# Mutating a nanobody against a DUF7508 domain-containing protein

The starting design is a nanobody (VHH) modelled against a DUF7508 domain-containing protein from Chloroflexota.

Target sequence: MPLRKPWTVWDDSVSSKSIPGAMGVYELADEHQQLLYIGKAGGRSPFGIRGELFRHFSTSERLAAENWTHPRMGEDLPAIAGRARYFRYEVNHQYYSRWIELLTRHNEDYGTLPPANLQDPEQPPRLGRYHWKSEGL

Starting nanobody: EVQLQASGGGLVQPGGSLRLSCAASGITDIILYMSWYRQAPGKQREVVATIFFGGTTLYQDSVEGRFTISRDMAKNTVYLQMNSLKPEDTAVYFCNAITYSGRIQEYWGQGTQVTVSS

Predicted structure:
Amino acid sequence: MPLRKPWTVWDDSVSSKSIPGAMGVYELADEHQQLLYIGKAGGRSPFGIRGELFRHFSTSERLAAENWTHPRMGEDLPAIAGRARYFRYEVNHQYYSRWIELLTRHNEDYGTLPPANLQDPEQPPRLGRYHWKSEGL
Amino acid sequence: EVQLQASGGGLVQPGGSLRLSCAASGITDIILYMSWYRQAPGKQREVVATIFFGGTTLYQDSVEGRFTISRDMAKNTVYLQMNSLKPEDTAVYFCNAITYSGRIQEYWGQGTQVTVSS
């Protein structure tokens, strides 16, 4: 079951208090509202969903503002070259299973993971013979 | 080996100030963010403040306006300036770092005791 939430633009009006500090899942999209990344905020994520969203967008802002390229920093998932413009989220204490469900559904629908999830150092566990990319039997 | 060394705790009167430091050594990875957590006796460990790679900071509501997290990127050191301290700030304070080198890694420092008592 996909997220059934409208996209919210990330801009200067976003307040830290408008985003819950709870566990759950979130999605990031580009300026055309095309899905870039499906993320999770577990119990060890500081400030939960709020912290995850601010981490992703603050990294992009600094790289752009400083005109700074660092080979290893340019590979930072949240920065996906500064493309993220929209976000949405779902508070969910069963964040890990919900995260797997969203990724699995995306893979079933599109035959691949979102672009940034393909680069994510934290990959979901394999689920038997079927991979996140629609590989043959 | 990565080590986080937290220091600067102590005993202080209400309304006083302390400055905590957390020096990270042995880190060859990118530091994605560093945080201060605290744990009072009989309570769960809770996040107090976080500073992300991009420089953005977040604070627990109860400390916002009184505590300031900052960093010296050249020294891989994070600081927590704690002003207007209250008895409810009494806890063991821990620093935490999340790093990346093709995988996410989490590191914890040893605690430093902060006691606010009249």

Residues are numbered sequentially along each chain, without an antibody numbering scheme. All structures here, and all effects on binding, are computed rather than measured.

The nanobody's CDR2 lies across the target's P46/F47 loop and the helical surface from R50 to R62. In CDR1, Y33 rests on target P46 and R55, and I30 on target R72 and M73. Framework V47 meets target F47, while Y100 of CDR3 reaches target P121. Each design mutates the baseline, the best nanobody so far.

## Design 1: S35Q

S35 in CDR1 only grazes target P46. With glutamine there, computed binding is essentially unchanged, and the baseline stays. Q35 finds no steady partner, and the pose shifts, gaining contacts around target R62 and E66 while losing some at P46, F47 and G51. These changes may cancel out.

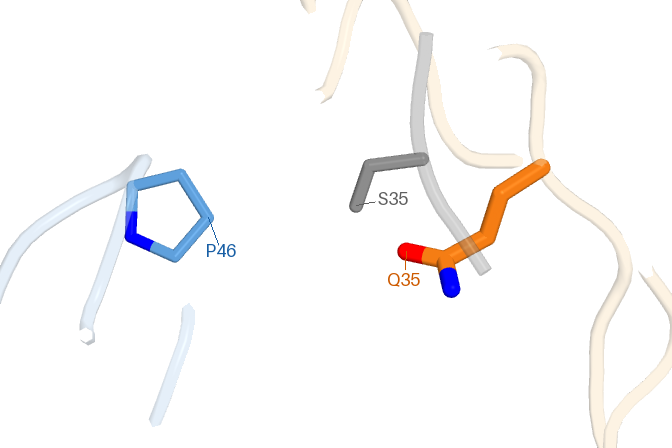
S35Q near target P46, with the old side chain gray, the new one orange and the target blue. Throughout, dashed lines are the polar contacts of just the one model drawn; the description keeps to bonds found in a majority of the models.

## Design 2: L58F

L58 in CDR2 nestles against target F47, R50 and F54. Phenylalanine sends computed binding sharply down, so leucine stays. The complex can no longer be modelled reliably; perhaps a rigid ring fits this spot poorly.

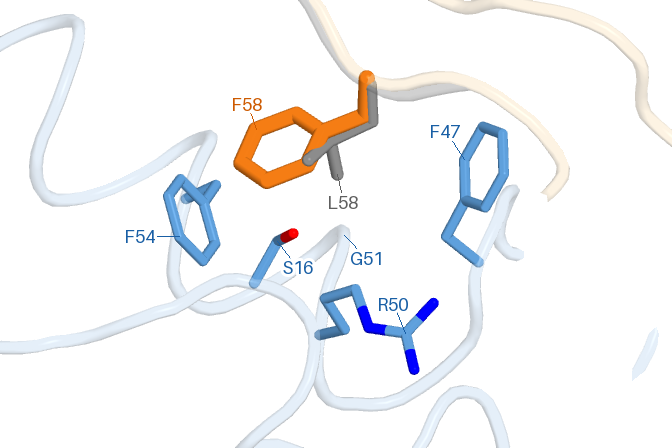
L58F, overlaid on the earlier pose, with target S16, F47, R50, G51 and F54.

## Design 3: F52G/L58Y

Both sites are in CDR2, where F52 lies against target G51 and R55, and L58 against target F47, R50 and F54. Computed binding falls steeply, and the pair is dropped. No dependable pose emerges. Removing one side chain and enlarging the other could each be harmful.

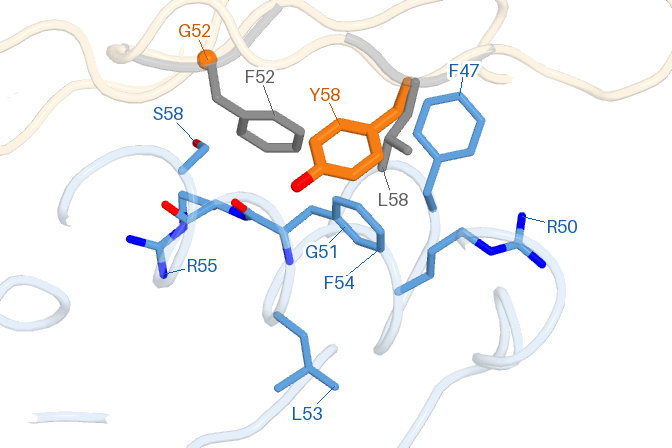
F52G/L58Y, overlaid on the earlier pose, near target F47, R50, G51, F54 and R55.

## Design 4: G102E

G102 in CDR3 just brushes target P121. Glutamate leaves computed binding about level and is not kept. E102 is equally peripheral, so its charge probably has little to act on.

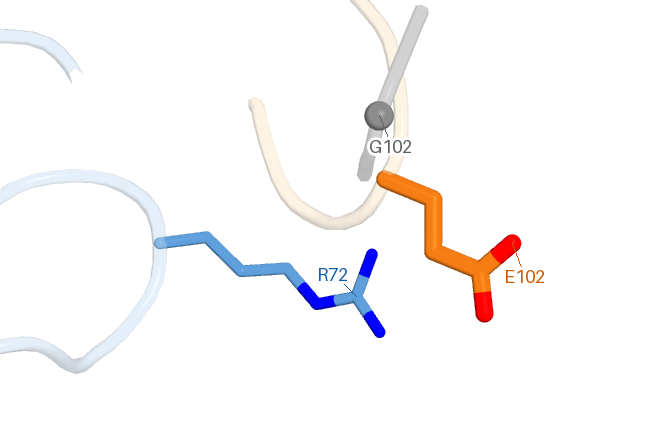
G102E with target R72.

## Design 5: G54D/T56I

In CDR2, G54 skims target S58, T59 and R62, while T56 rests on target F54 and S58. The pair brings a large drop in computed binding and is discarded. Without a trustworthy pose, the added charge and the lost hydroxyl both remain suspects.

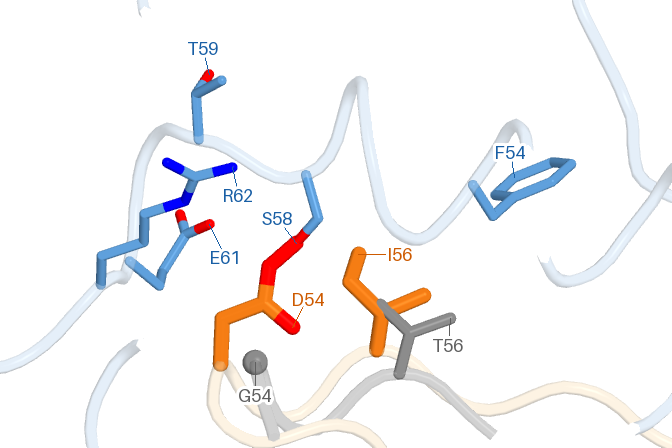
G54D/T56I near target F54, S58, T59, E61 and R62.

## Design 6: I30F/S35Y

These CDR1 mutations put rings in place of I30, which contacts target R72 and M73, and S35, at the edge of target P46. Computed binding goes far down, and neither is kept. F30 moves to target W68 and Y35 meets target P46, but the nanobody's Y33 loses P46, and contacts with target T59 and P121 disappear. The added bulk may displace useful neighbors.

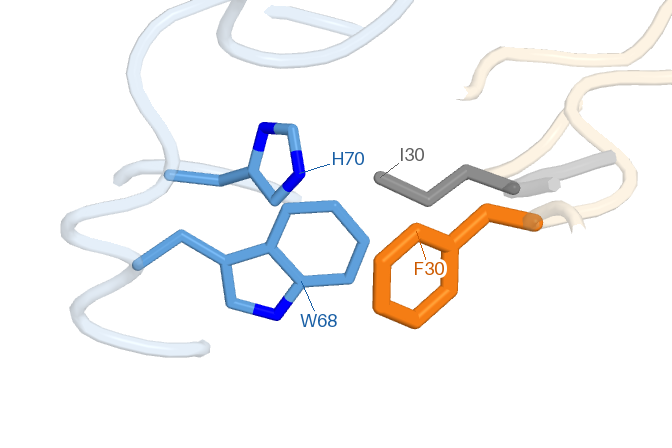
I30F with target W68 and H70, the old nanobody overlaid on the new pose.

## Design 7: Y59W

Y59 in CDR2 makes only glancing contact with target F47. Tryptophan lowers computed binding, so the baseline holds. W59 is just as marginal, while the nanobody trades contacts at target T59 and P121 for others at R72 and M73. The local contacts do not explain the decline.

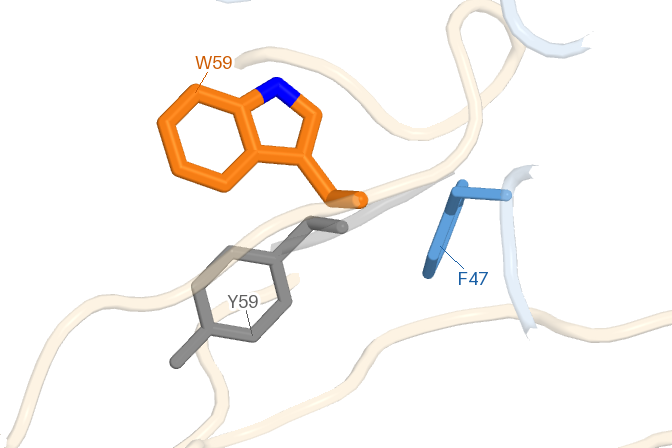
Y59W beside target F47.

## Design 8: F52I

Here isoleucine replaces the CDR2 ring lying on target G51 and R55. Computed binding goes up, making this the new baseline. I52 sits against target F54 and R55, and the pose shifts. In CDR1, I31 reaches target W68, L32 reaches target R55, and Y33 hydrogen-bonds to the backbone of target G51. Some packing on target S58 and T59 is lost. A smaller, branched hydrophobe plausibly lets CDR1 settle against the helix.

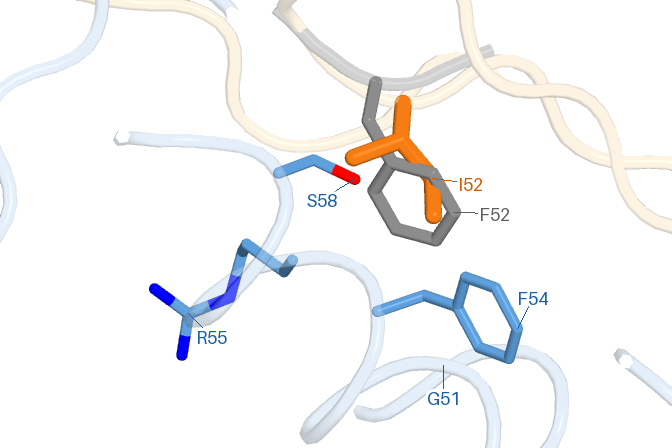
F52I among target G51, F54, R55 and S58.

## Design 9: D29L/L58Q

D29 in CDR1 lightly touches target H70, and L58 in CDR2 now leans on target F47 and R50. Computed binding drops heavily, leaving F52I as the baseline. The pose is too uncertain to interpret. A polar amide may suit leucine's greasy site poorly, but D29L could also contribute.

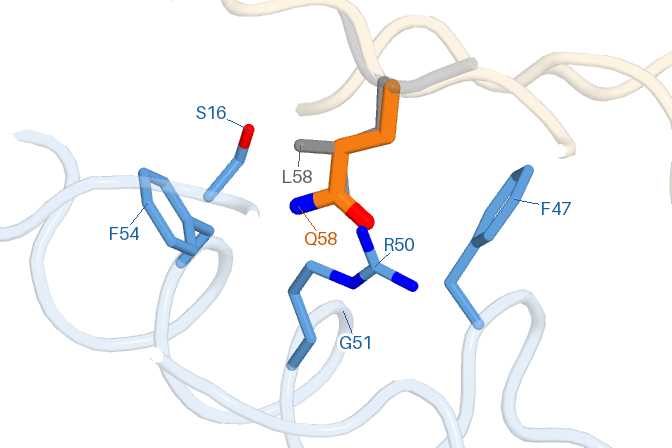
L58Q with target S16, F47, R50, G51 and F54.

## Design 10: G54L

G54 in CDR2 now sits at the fringe of target R62 and E66. Leucine makes no real difference to computed binding and is not carried forward. L54 meets target T59, but I31 and M34 of the nanobody leave target W68, and its R71 loses a salt bridge to target E66. The gain and losses appear to balance.

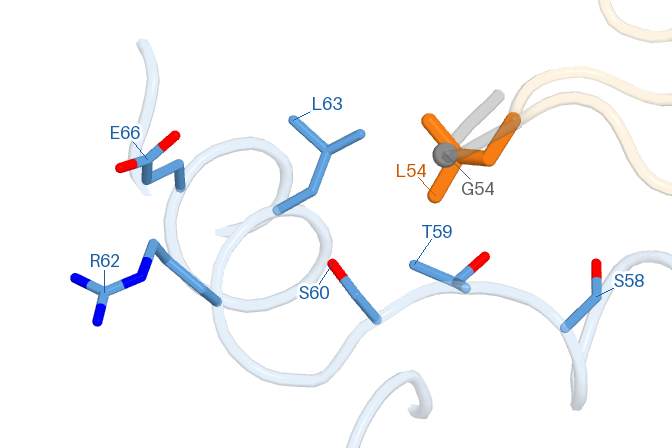
G54L near target S58, T59, R62 and E66.

## Design 11: I52V/F53L

This pair trims adjacent CDR2 residues: I52, on target F54 and R55, and F53, on target E66, M73 and G74. Computed binding rises, and the pair joins the baseline. In a shifted pose, V52 keeps target R55, L53 fits against target T59, W68 and M73, and the nanobody's G54 backbone hydrogen-bonds to target T59. CDR1 contacts with target W68 and a hydrogen bond to target S58 are lost. Compact hydrophobes may seat the loop better, though the credit cannot be divided between them.

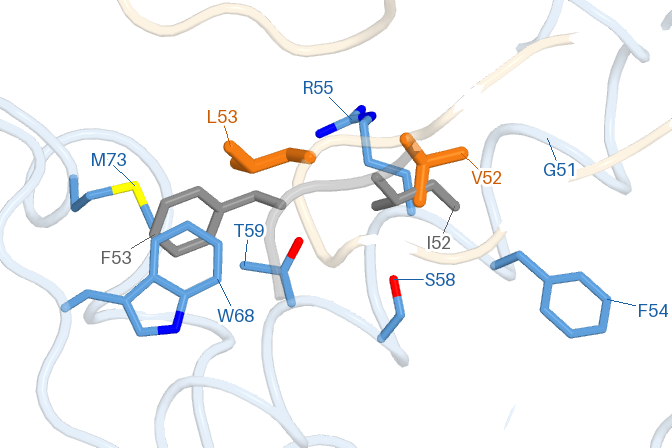
I52V/F53L among target F54, R55, T59, W68 and M73.

## Design 12: L58F

Phenylalanine is tried on the new baseline, where L58 contacts target F47, R50 and F54. Computed binding goes down sharply, and leucine is retained. F58 keeps those partners and adds target S16 and G51, but the nanobody's G54 loses its hydrogen bond to target T59. The ring may nudge CDR2 out of place despite touching more.

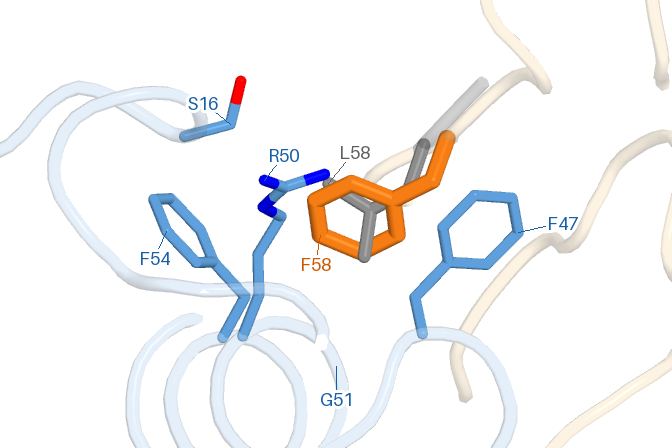
L58F with target S16, F47, R50, G51 and F54.

## Design 13: V52E

V52 in CDR2 rests against target R55. Glutamate causes a steep fall in computed binding, so valine stays. No reliable pose is found. Although arginine offers an opposite charge, burying a carboxylate near target E52 may cost more than pairing would return.

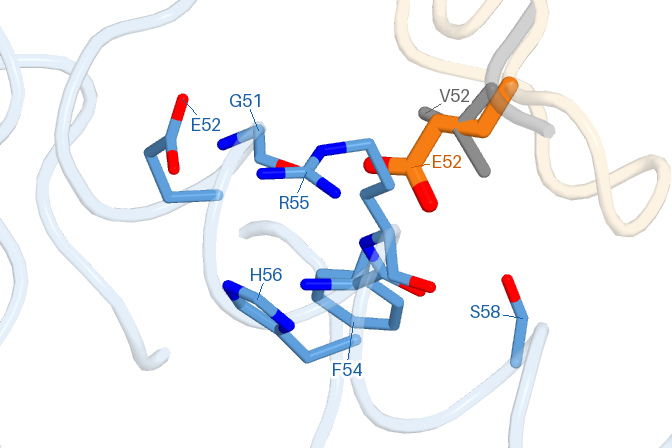
V52E, overlaid on the earlier pose, near target G51, E52, F54 and R55.

## Design 14: T56I/I98R

T56 in CDR2 contacts target F54, and I98 in CDR3 contacts target R44. Computed binding ends up far lower, and both mutations are dropped. I56 keeps its partner. R98 touches target R44 and P46 and hydrogen-bonds to the R44 backbone, but brings like charges together. The pose shifts, breaking the nanobody's backbone hydrogen bonds from G54 to target T59 and from I104 to target R44. Repulsion is plausible, yet T56I appeared in another steep decline and cannot be cleared.

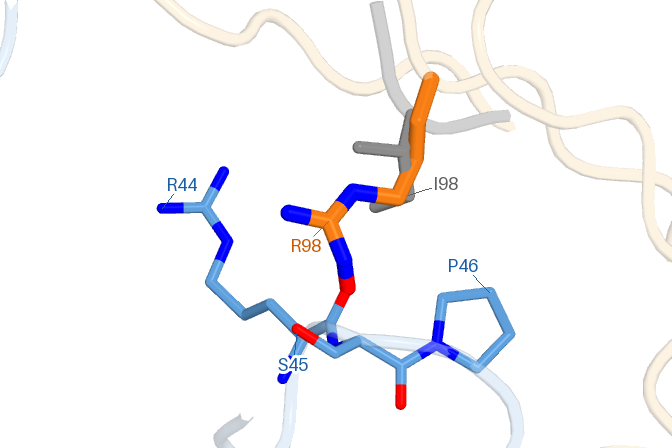
I98R with target R44, S45 and P46.

## Design 15: Y33W/G54V

Y33 in CDR1 lies on target P46, G51 and R55, hydrogen-bonding to G51, E52 and R55. G54 in CDR2 bonds through its backbone to target T59. Computed binding plunges, so the baseline stands. W33 still packs but makes none of those hydrogen bonds, and V54 touches target S58 and R62 without the bond to T59. The nanobody's L53 also leaves target T59 and M73. Losing tyrosine's hydroxyl is a likely cost, though neither mutation is tested alone.

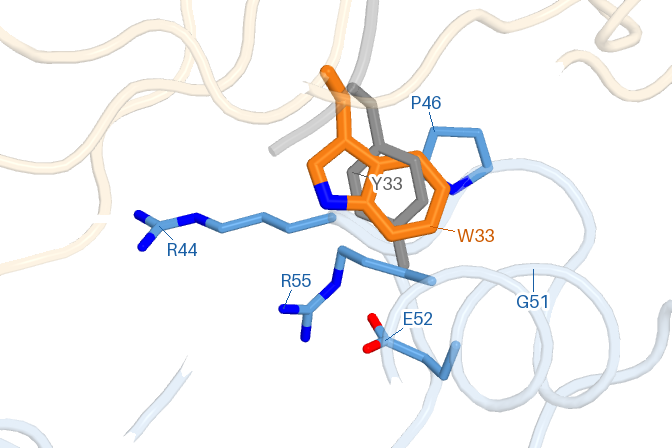
Y33W among target R44, P46, G51, E52 and R55.

## Design 16: V52F

This mutation restores the original CDR2 phenylalanine in place of V52, which touches target R55. Down goes computed binding, by a wide margin, and valine remains. F52 spreads over target G51, F54 and R55, while the nanobody's Y33 loses target G51 and its L32 loses target R55. This reverses contacts gained with F52I, supporting the idea that the ring crowds out CDR1.

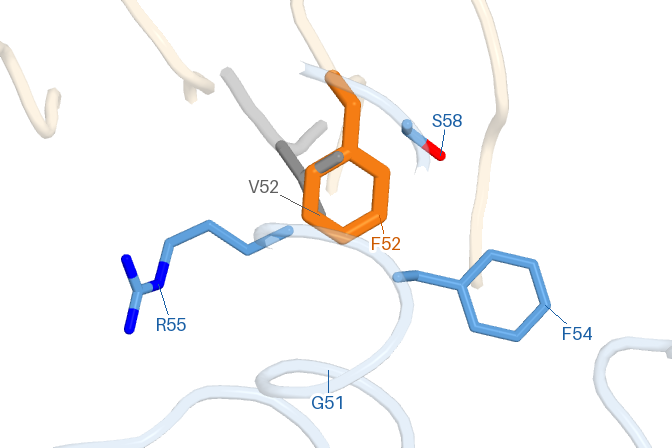
V52F among target G51, F54, R55 and S58.

## Design 17: L32Q

L32 in CDR1 lies against target R55. With glutamine, computed binding goes down, and the mutation is not kept. Q32 hydrogen-bonds to target R55 and the nanobody's T56 to target S58, but its G54 loses the bond to target T59. The new polar contacts apparently fail to repay that loss and leucine's packing.

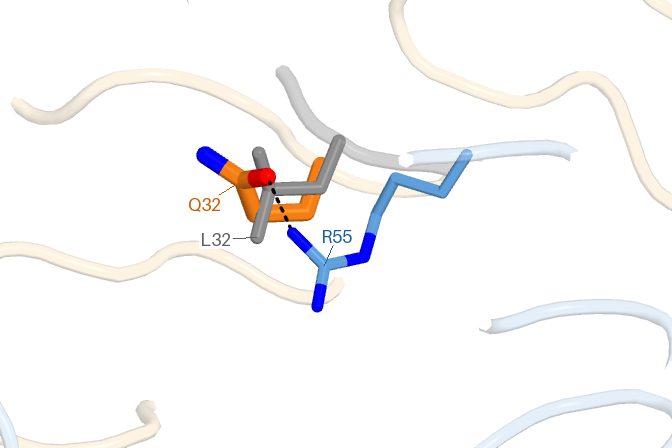
L32Q beside target R55.

## The final design

The best design overall is design 11, which differs from the start by F52V/F53L. Its computed binding is far higher, and its interface is confidently predicted.

Final nanobody: EVQLQASGGGLVQPGGSLRLSCAASGITDIILYMSWYRQAPGKQREVVATIVLGGTTLYQDSVEGRFTISRDMAKNTVYLQMNSLKPEDTAVYFCNAITYSGRIQEYWGQGTQVTVSS

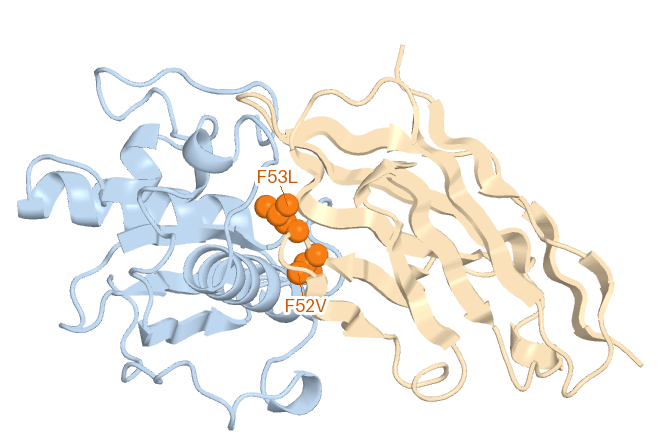
The final complex, with the target pale blue, the nanobody pale orange and the changed side chains as orange spheres.

## What this target wants

The predictions favor compact hydrophobes in CDR2: valine or isoleucine at 52 against target R55, leucine at 53 against target T59, W68 and M73, and leucine at 58 against target F47, R50 and F54. Glycine at 54 supplies a backbone hydrogen bond to target T59, though leucine was tolerated in an earlier pose.

In CDR1, they favor leucine at 32 on target R55 and, less certainly, tyrosine at 33 for its hydrogen bonds to target G51, E52 and R55. The final model also has the nanobody's I98, I104 and E106 around target R44, and its D61 and E64 paired with target K17, although these contacts are not tested individually.

The predictions argue against phenylalanine at 52 or 58, glutamate at 52, glutamine at 32 and tryptophan at 59. Arginine at 98 and isoleucine at 56 are suspect, but only from paired mutations. Side chains that leave room for their neighbors' contacts appear to suit this surface better than ones that simply touch more of it.